# Editing a nanobody against a DUF3368 domain-containing protein

The site on this DUF3368 domain-containing protein posed a mixed chemical problem. Greasy isoleucine, leucine and valine side chains shared a surface with glutamates, a lysine and the polar backbone of several loops. Covering nonpolar groups is generally favorable, but polar groups that lose their water need new partners.

The target sequence was: MLNTTNKVADTNKLIAVADASFVIGISLCQQWDTLKVLVETLIIADKVWEEVVEEGEGRPGEKELRQATFVERHTVSNTSAVTMLMATLDKGEAETLVLATELGVTNVFIDDLRGRKVAQSLGLPAVGIAGFLLFAKKKGKIKAVRPFLLQLQQKGFRLSGRLIDAVLEEASETL

The starting binder, a nanobody of 113 residues, was: EVQLVESGGGVVQPGGSLRLSCVASRITVSRNSMAWYRQTPGNQRDWLATIYVNGATGYADSVKGRFTVSRDNAKNTVYLQMNSLRPEDTALYYCRDANYDYWGQGTLVTVSS

All structures and binding outcomes here were computed, and none was measured. Residues are numbered sequentially along each chain, without an antibody numbering scheme. Each candidate was made from the best design so far, called the reference, and compared with it.

In the starting model, the binder's CDR1 and CDR2 loops met the target around Leu103 and Gly104, while CDR3 reached target Thr106 and Asn12. The binder's framework residues Tyr37 and Trp47 rested against target Glu40.

## D101A

With D101A, the predicted affinity of the binder for the target fell sharply. Binder Asp101, in CDR3, had lain against target Lys7 and Asn12 and hydrogen-bonded to the latter. Alanine's methyl group cannot make that bond, which may have contributed, but the candidate could not be placed reliably on the target. The starting design remained the reference.

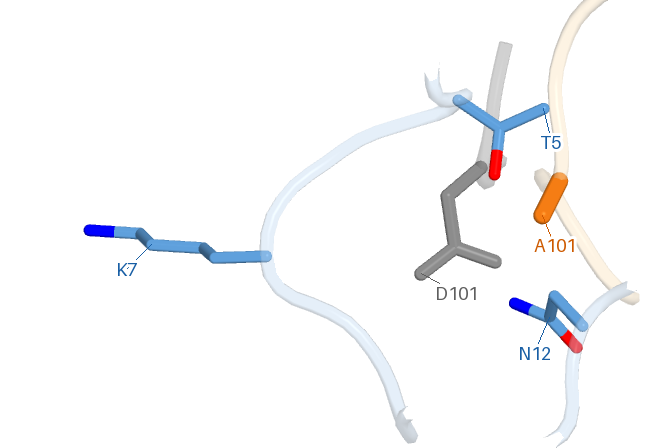
D101A is shown near target Thr5, Lys7 and Asn12, with the old side chain gray, the new one orange and target residues blue. Throughout, dashed lines are the polar contacts of just the one model drawn; only those that persist from model to model count as bonds in the text.

## T50Y+Y52M+A56F

In the T50Y+Y52M+A56F variant, predicted recognition of the target was far poorer than in the reference. Of these CDR2 residues, Thr50 and Ala56 had only grazed the target. Binder Tyr52 had nestled among target Ile43, His74, Leu103 and Val105 and hydrogen-bonded to Glu72.

Methionine lacks both the ring and the hydroxyl, and the new aromatics may have crowded the loop. No dependable pose emerged to separate these possibilities, and the edits were dropped.

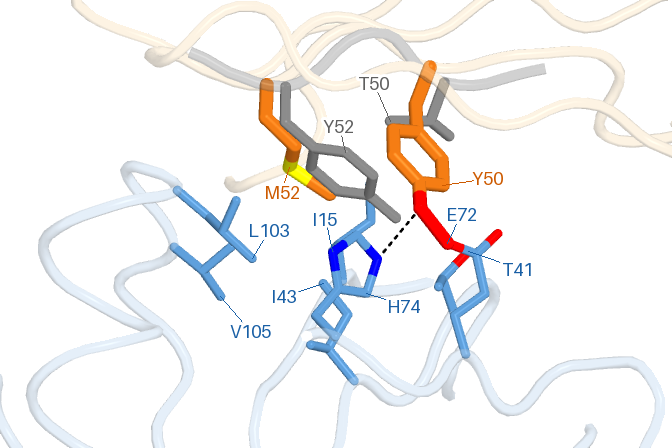
Y52M and T50Y are shown with target Ile15, Ile43, Glu72, His74, Leu103 and Val105.

## N32T

Modelled in complex with the target, the N32T variant seemed a stronger binder. Asn32, in CDR1, had made no lasting contact, and threonine only brushed target Gly104. The larger differences lay elsewhere: binder Ser33 gained a backbone-to-backbone hydrogen bond with target Gly104, and binder Tyr52 reached target Ile15. Threonine's branched side chain restricts its backbone, so it may have settled the loop into a better shape. This candidate became the reference.

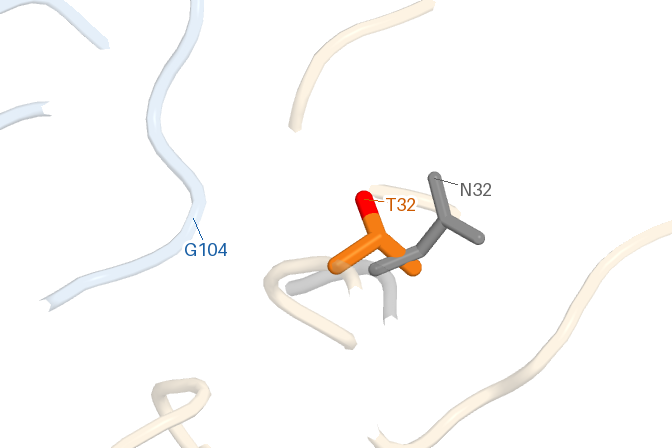
N32T is shown beside target Gly104.

## D101E

What D101E did to predicted binding was reduce it. In the reference, binder Asp101 touched target Asn12 and sat near the like charge of target Asp10. The longer glutamate kept the Asn12 contact and formed a salt bridge with target Lys139, while binder Tyr52 lost target Ile15. The new ion pair may not have repaid the cost of ordering and dehydrating a flexible side chain. Aspartate stayed.

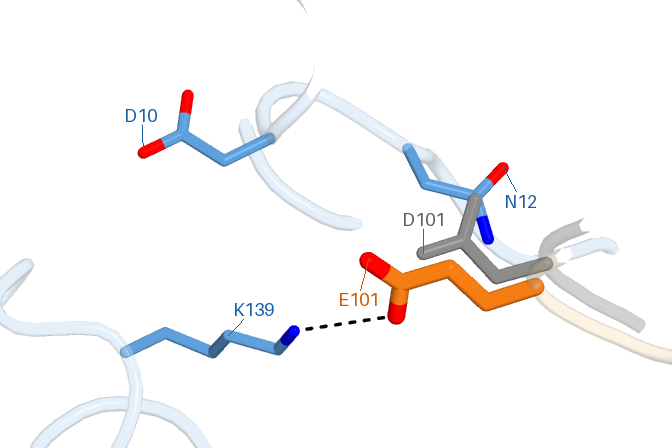
D101E is shown with target Asp10, Asn12 and Lys139.

## V53M

V53M was probably a neutral change for predicted binding. Val53, in CDR2, lay against target Leu103 and Gly104, its backbone hydrogen-bonded to that of Leu103. Methionine preserved all this and also touched target Glu102. The useful part of this position may have been its backbone, which either residue could supply. The edit was not kept.

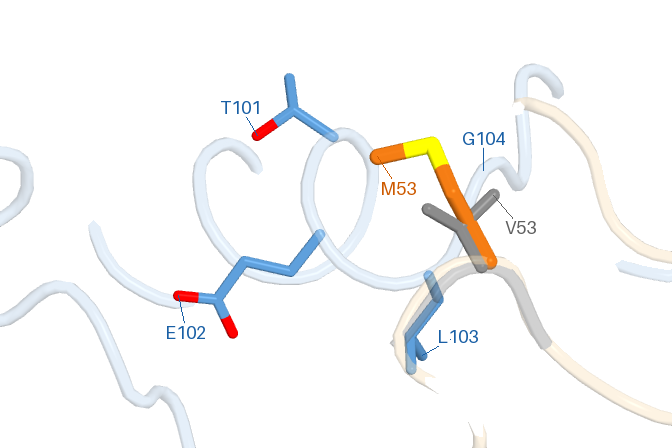
V53M is shown along target Thr101, Glu102, Leu103 and Gly104.

## G58T

With G58T, the binder's predicted affinity rose. Gly58, in CDR2, had scarcely reached target Glu72, whereas threonine leaned against it and formed a hydrogen bond. A small hydroxyl donor suits a carboxylate, and replacing glycine may also have steadied the backbone. G58T joined N32T in the reference.

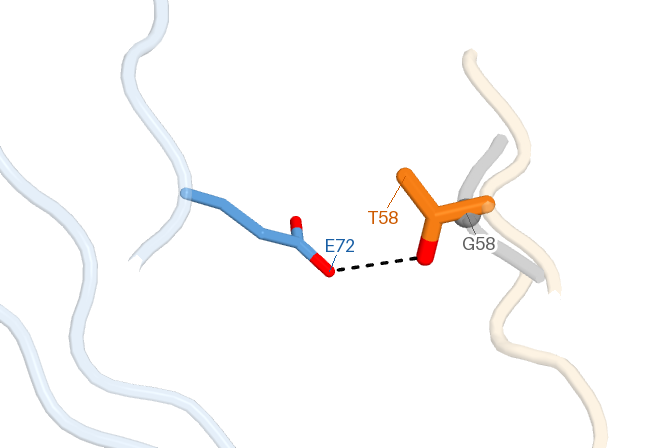
G58T is shown beside target Glu72.

## N99D

In the N99D variant, computed recognition of the target was far poorer than in the reference. Asn99, in CDR3, had hydrogen-bonded to the backbone of target Gly104 and Thr106 and to the Thr106 side chain, while its own backbone bonded to target Asn107.

Aspartate has nearly the same shape, but it is charged and its side chain cannot donate hydrogen bonds. That plausibly broke the network, although the complex was too uncertain to inspect. Asparagine stayed.

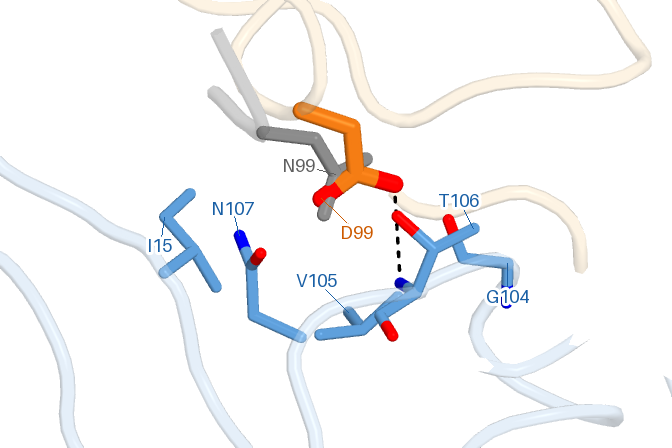
N99D is shown with target Ile15, Gly104, Val105, Thr106 and Asn107.

## D101G

The effect of D101G was to reduce predicted binding. Binder Asp101 had rested against target Asn12, which glycine hardly reached. The binder shifted, its framework Trp103 gaining a hydrogen bond to target Asn12 and its Tyr52 losing target Ile15. The new bond apparently did not make up for lost packing or a looser CDR3, and the reference was unchanged.

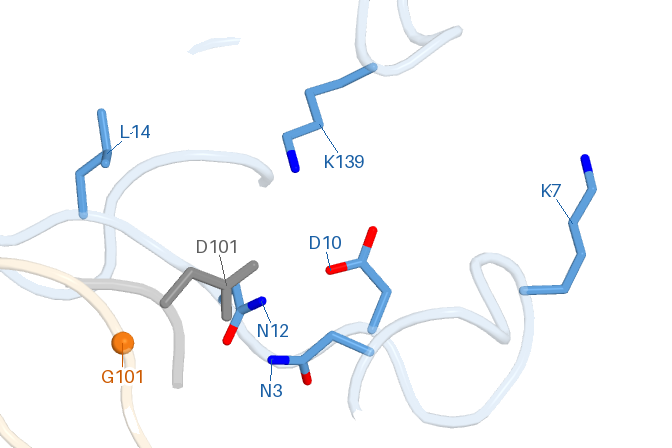
D101G is shown with target Lys7, Asp10, Asn12, Leu14 and Lys139.

## R31F+N99Y+Y102F

R31F+N99Y+Y102F was predicted to be a much worse binder. Arg31 in CDR1 and Tyr102 in CDR3 had made only glancing contacts, with target Gly104 and Thr5 respectively. Replacing the closely bonded amide of binder Asn99 with a bulky ring was a plausible cause, but the edits came together and gave no trustworthy pose. All were discarded.

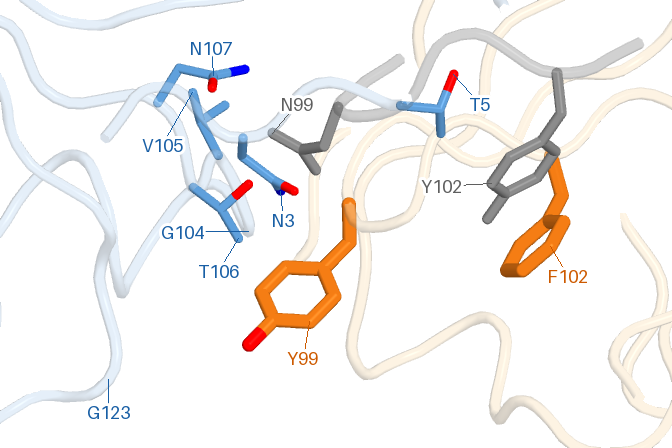
N99Y and Y102F are shown with target Thr5, Gly104, Val105, Thr106 and Asn107.

## Y100E

With Y100E, predicted affinity stayed about where it was. Tyr100, in CDR3, had skimmed target Leu14 and Thr106, and glutamate found no consistent partner. The pose moved, and binder Asn99 lost its backbone bond to target Asn107. Tolerance of so different a side chain suggested that the ring had contributed little. The reference kept tyrosine.

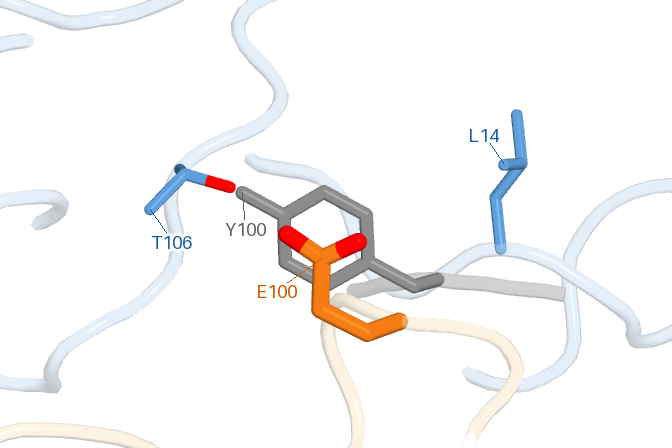
Y100E is shown near target Leu14 and Thr106.

## Y52L+V53Y+Y102F

In the Y52L+V53Y+Y102F variant, predicted recognition was far poorer than in the reference. Leucine removed the binder's Tyr52 ring from the nonpolar patch, along with its bond to target Glu72. Tyrosine added bulk where binder Val53 had met target Leu103, and phenylalanine removed a hydroxyl from a residue on the fringe. The candidate found no convincing placement, no single edit could be blamed, and none was kept.

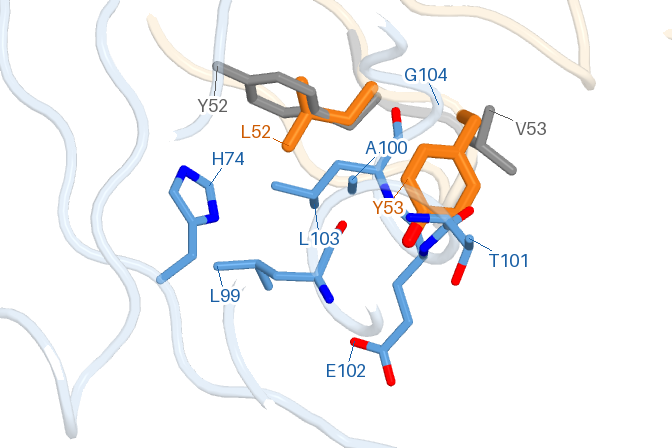
Y52L and V53Y are laid onto the earlier design's pose, with target His74 and Leu99 through Gly104.

## Y52L

Modelled with the target, the variant carrying Y52L alone seemed a far weaker binder. Binder Tyr52 had spanned target Ile15, Ile43, His74, Leu103 and Val105 while bonding to Glu72. Leucine retained only Leu103. Nearby, binder Asn54 came against target Leu103 but lost its backbone bond to target Glu102.

Being hydrophobic was apparently not enough here, where a broad ring with a polar tip could serve both the greasy patch and the acid beside it. Tyrosine stayed.

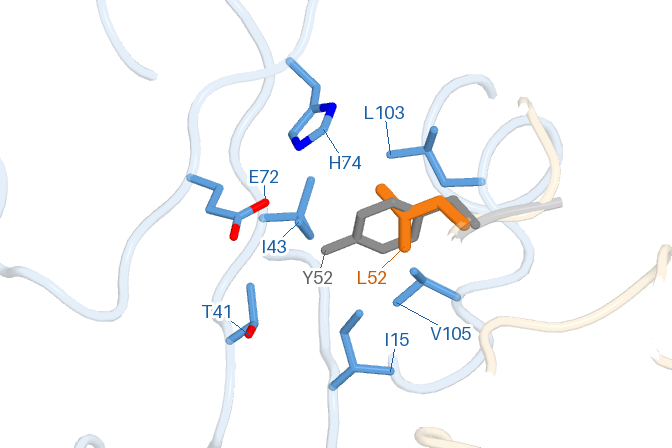
Y52L is shown among target Ile15, Ile43, Glu72, His74, Leu103 and Val105.

## S33A+Y100E+D101G

What S33A+Y100E+D101G did to predicted binding was improve it. In CDR1, Ala33 gave up serine's side-chain bonds to the backbone of target Leu103 and Gly104 but kept the backbone-to-backbone bond with Gly104. In CDR3, Glu100 brushed target Asn12 and the Gly101 backbone hydrogen-bonded to it, as did framework Trp103. Binder Tyr52 traded its contact with target Ile15 for packing against target Glu72.

On their own, Y100E had been neutral and D101G harmful, and S33A was never tried alone. Together they may have let CDR3 settle differently around target Asn12, so the credit belonged to the combination. All three entered the reference.

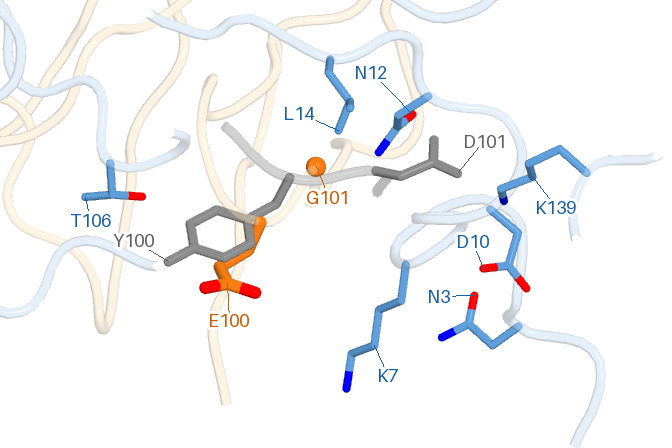
D101G and Y100E are shown with target Lys7, Asp10, Asn12, Leu14, Thr106 and Lys139.

## N54D

N54D was predicted to make a much worse binder. Asn54, in CDR2, had shared a backbone-to-backbone hydrogen bond with target Glu102, whereas aspartate only grazed Glu102 and Leu103. The pose shifted, binder Tyr37 lost its hold on target Glu40, and binder Tyr52 no longer packed against target Glu72. Repulsion between the new carboxylate and target Glu102 was a likely reason. The edit was dropped.

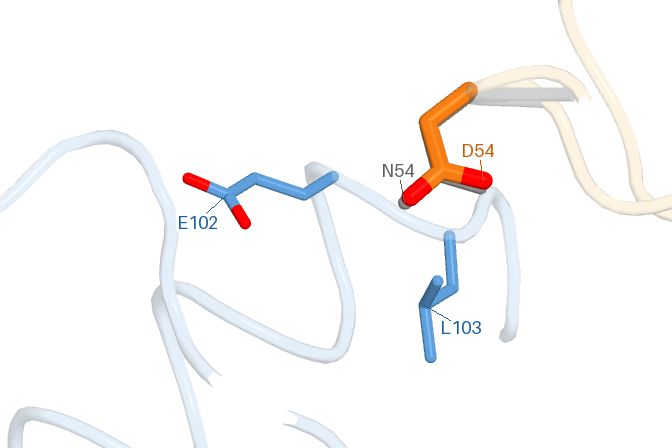
N54D is shown beside target Glu102 and Leu103.

## N54Y+T58K+E100V

With N54Y+T58K+E100V, predicted affinity fell steeply. Binder Asn54 and Thr58 had hydrogen-bonded to target Glu102 and Glu72 respectively, while binder Glu100 had been peripheral. Lysine could in principle pair with Glu72, but the larger CDR2 side chains may have spoiled a close fit. Without a reliable pose the cause remained open, and the reference stood.

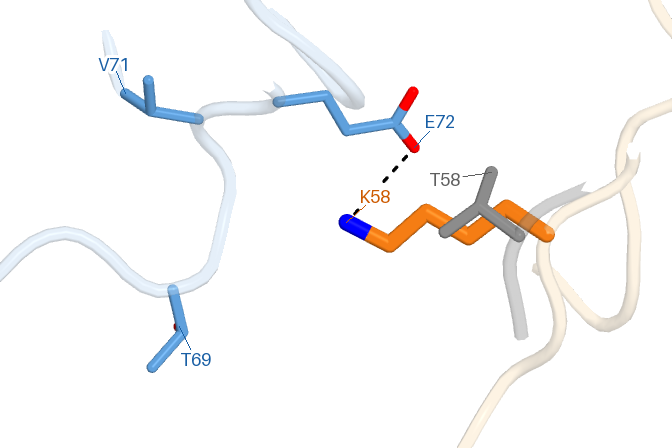
T58K is shown with target Thr69, Val71 and Glu72.

## N99R

In the N99R variant, modelled recognition was poorer than in the reference. Arginine still lay against target Thr106, but the hydrogen bonds from binder Asn99 to target Gly104, Thr106 and Asn107 were gone. Arginine is rich in donors, yet it probably carried them too far out to match this loop. Asparagine was retained.

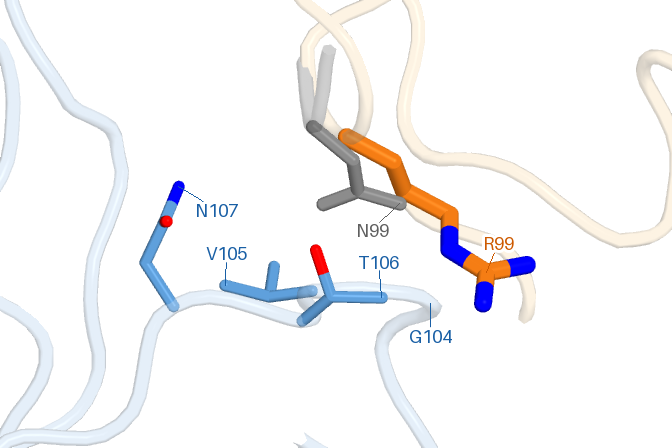
N99R is shown with target Gly104, Val105, Thr106 and Asn107.

## G101S

Modelled in the complex, the G101S variant seemed about equal to the reference as a binder. Serine exchanged the backbone bond between binder Gly101 and target Asn12 for a bond to the backbone of target Thr5, and it rested against target Asn6 and Asn12. Binder Tyr52 also regained target Ile15. The gains and the loss may have cancelled, and glycine stayed.

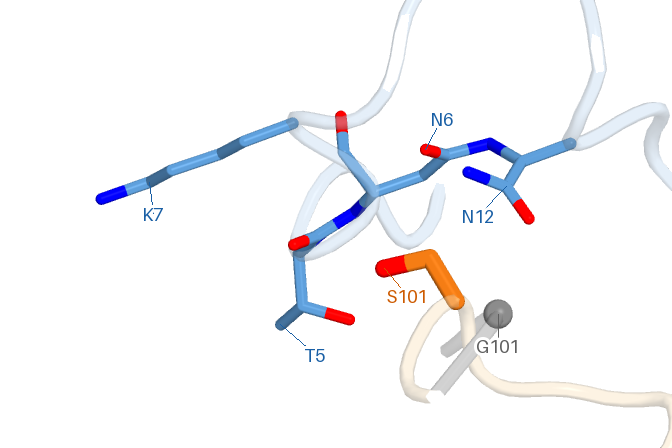
G101S is shown with target Thr5, Asn6, Lys7 and Asn12.

## A98V

A98V did essentially nothing to predicted binding. Both alanine and valine at this CDR3 position sat against target Ile15, a natural partner for a small nonpolar group. Binder Tyr37 lost its hydrogen bond and packing with target Glu40, and the contacts did not explain why this came at no net cost. The edit was not carried forward.

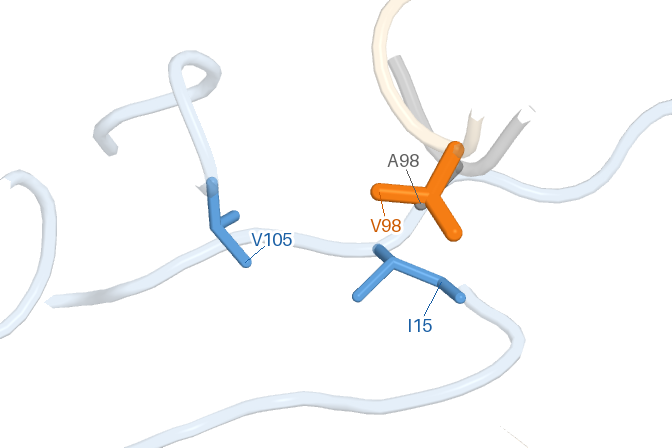
A98V is shown near target Ile15 and Val105.

## The best design: N32T+S33A+G58T+Y100E+D101G

The best design had this sequence: EVQLVESGGGVVQPGGSLRLSCVASRITVSRTAMAWYRQTPGNQRDWLATIYVNGATTYADSVKGRFTVSRDNAKNTVYLQMNSLRPEDTALYYCRDANEGYWGQGTLVTVSS

It was predicted to bind far better than the starting nanobody, and its interface was modelled with confidence.

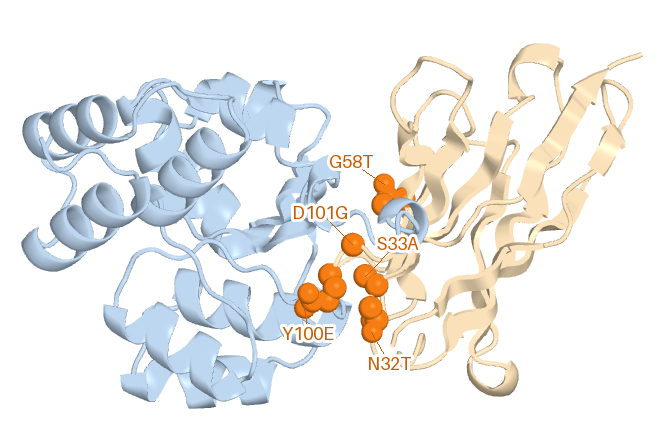
The whole final complex is shown with the target pale blue, the binder pale orange and the side chains that differ from the start as orange spheres.

## What this target wants from a binder

The predictions favored two anchors on the binder. Tyr52 laid a ring across target Ile43, His74, Leu103 and Val105 and offered a hydroxyl to Glu72. Asn99 fitted a short, neutral amide to the target loop from Gly104 to Asn107. Around them, binder positions 33, 53 and 54 paired backbone to backbone with target Gly104, Leu103 and Glu102.

Threonine was favored over glycine at binder position 58, facing target Glu72, and over asparagine at 32. Ala33, Glu100 and Gly101 were favored as a set. Binder positions 53 and 98 tolerated somewhat larger nonpolar side chains, and position 101 depended on its surroundings: aspartate beat every single replacement, but glycine or serine served alongside Ala33 and Glu100.

The predictions argued against trading the binder's Tyr52 for an aliphatic residue, putting a charged side chain at position 99, or placing an acid at position 54 beside target Glu102.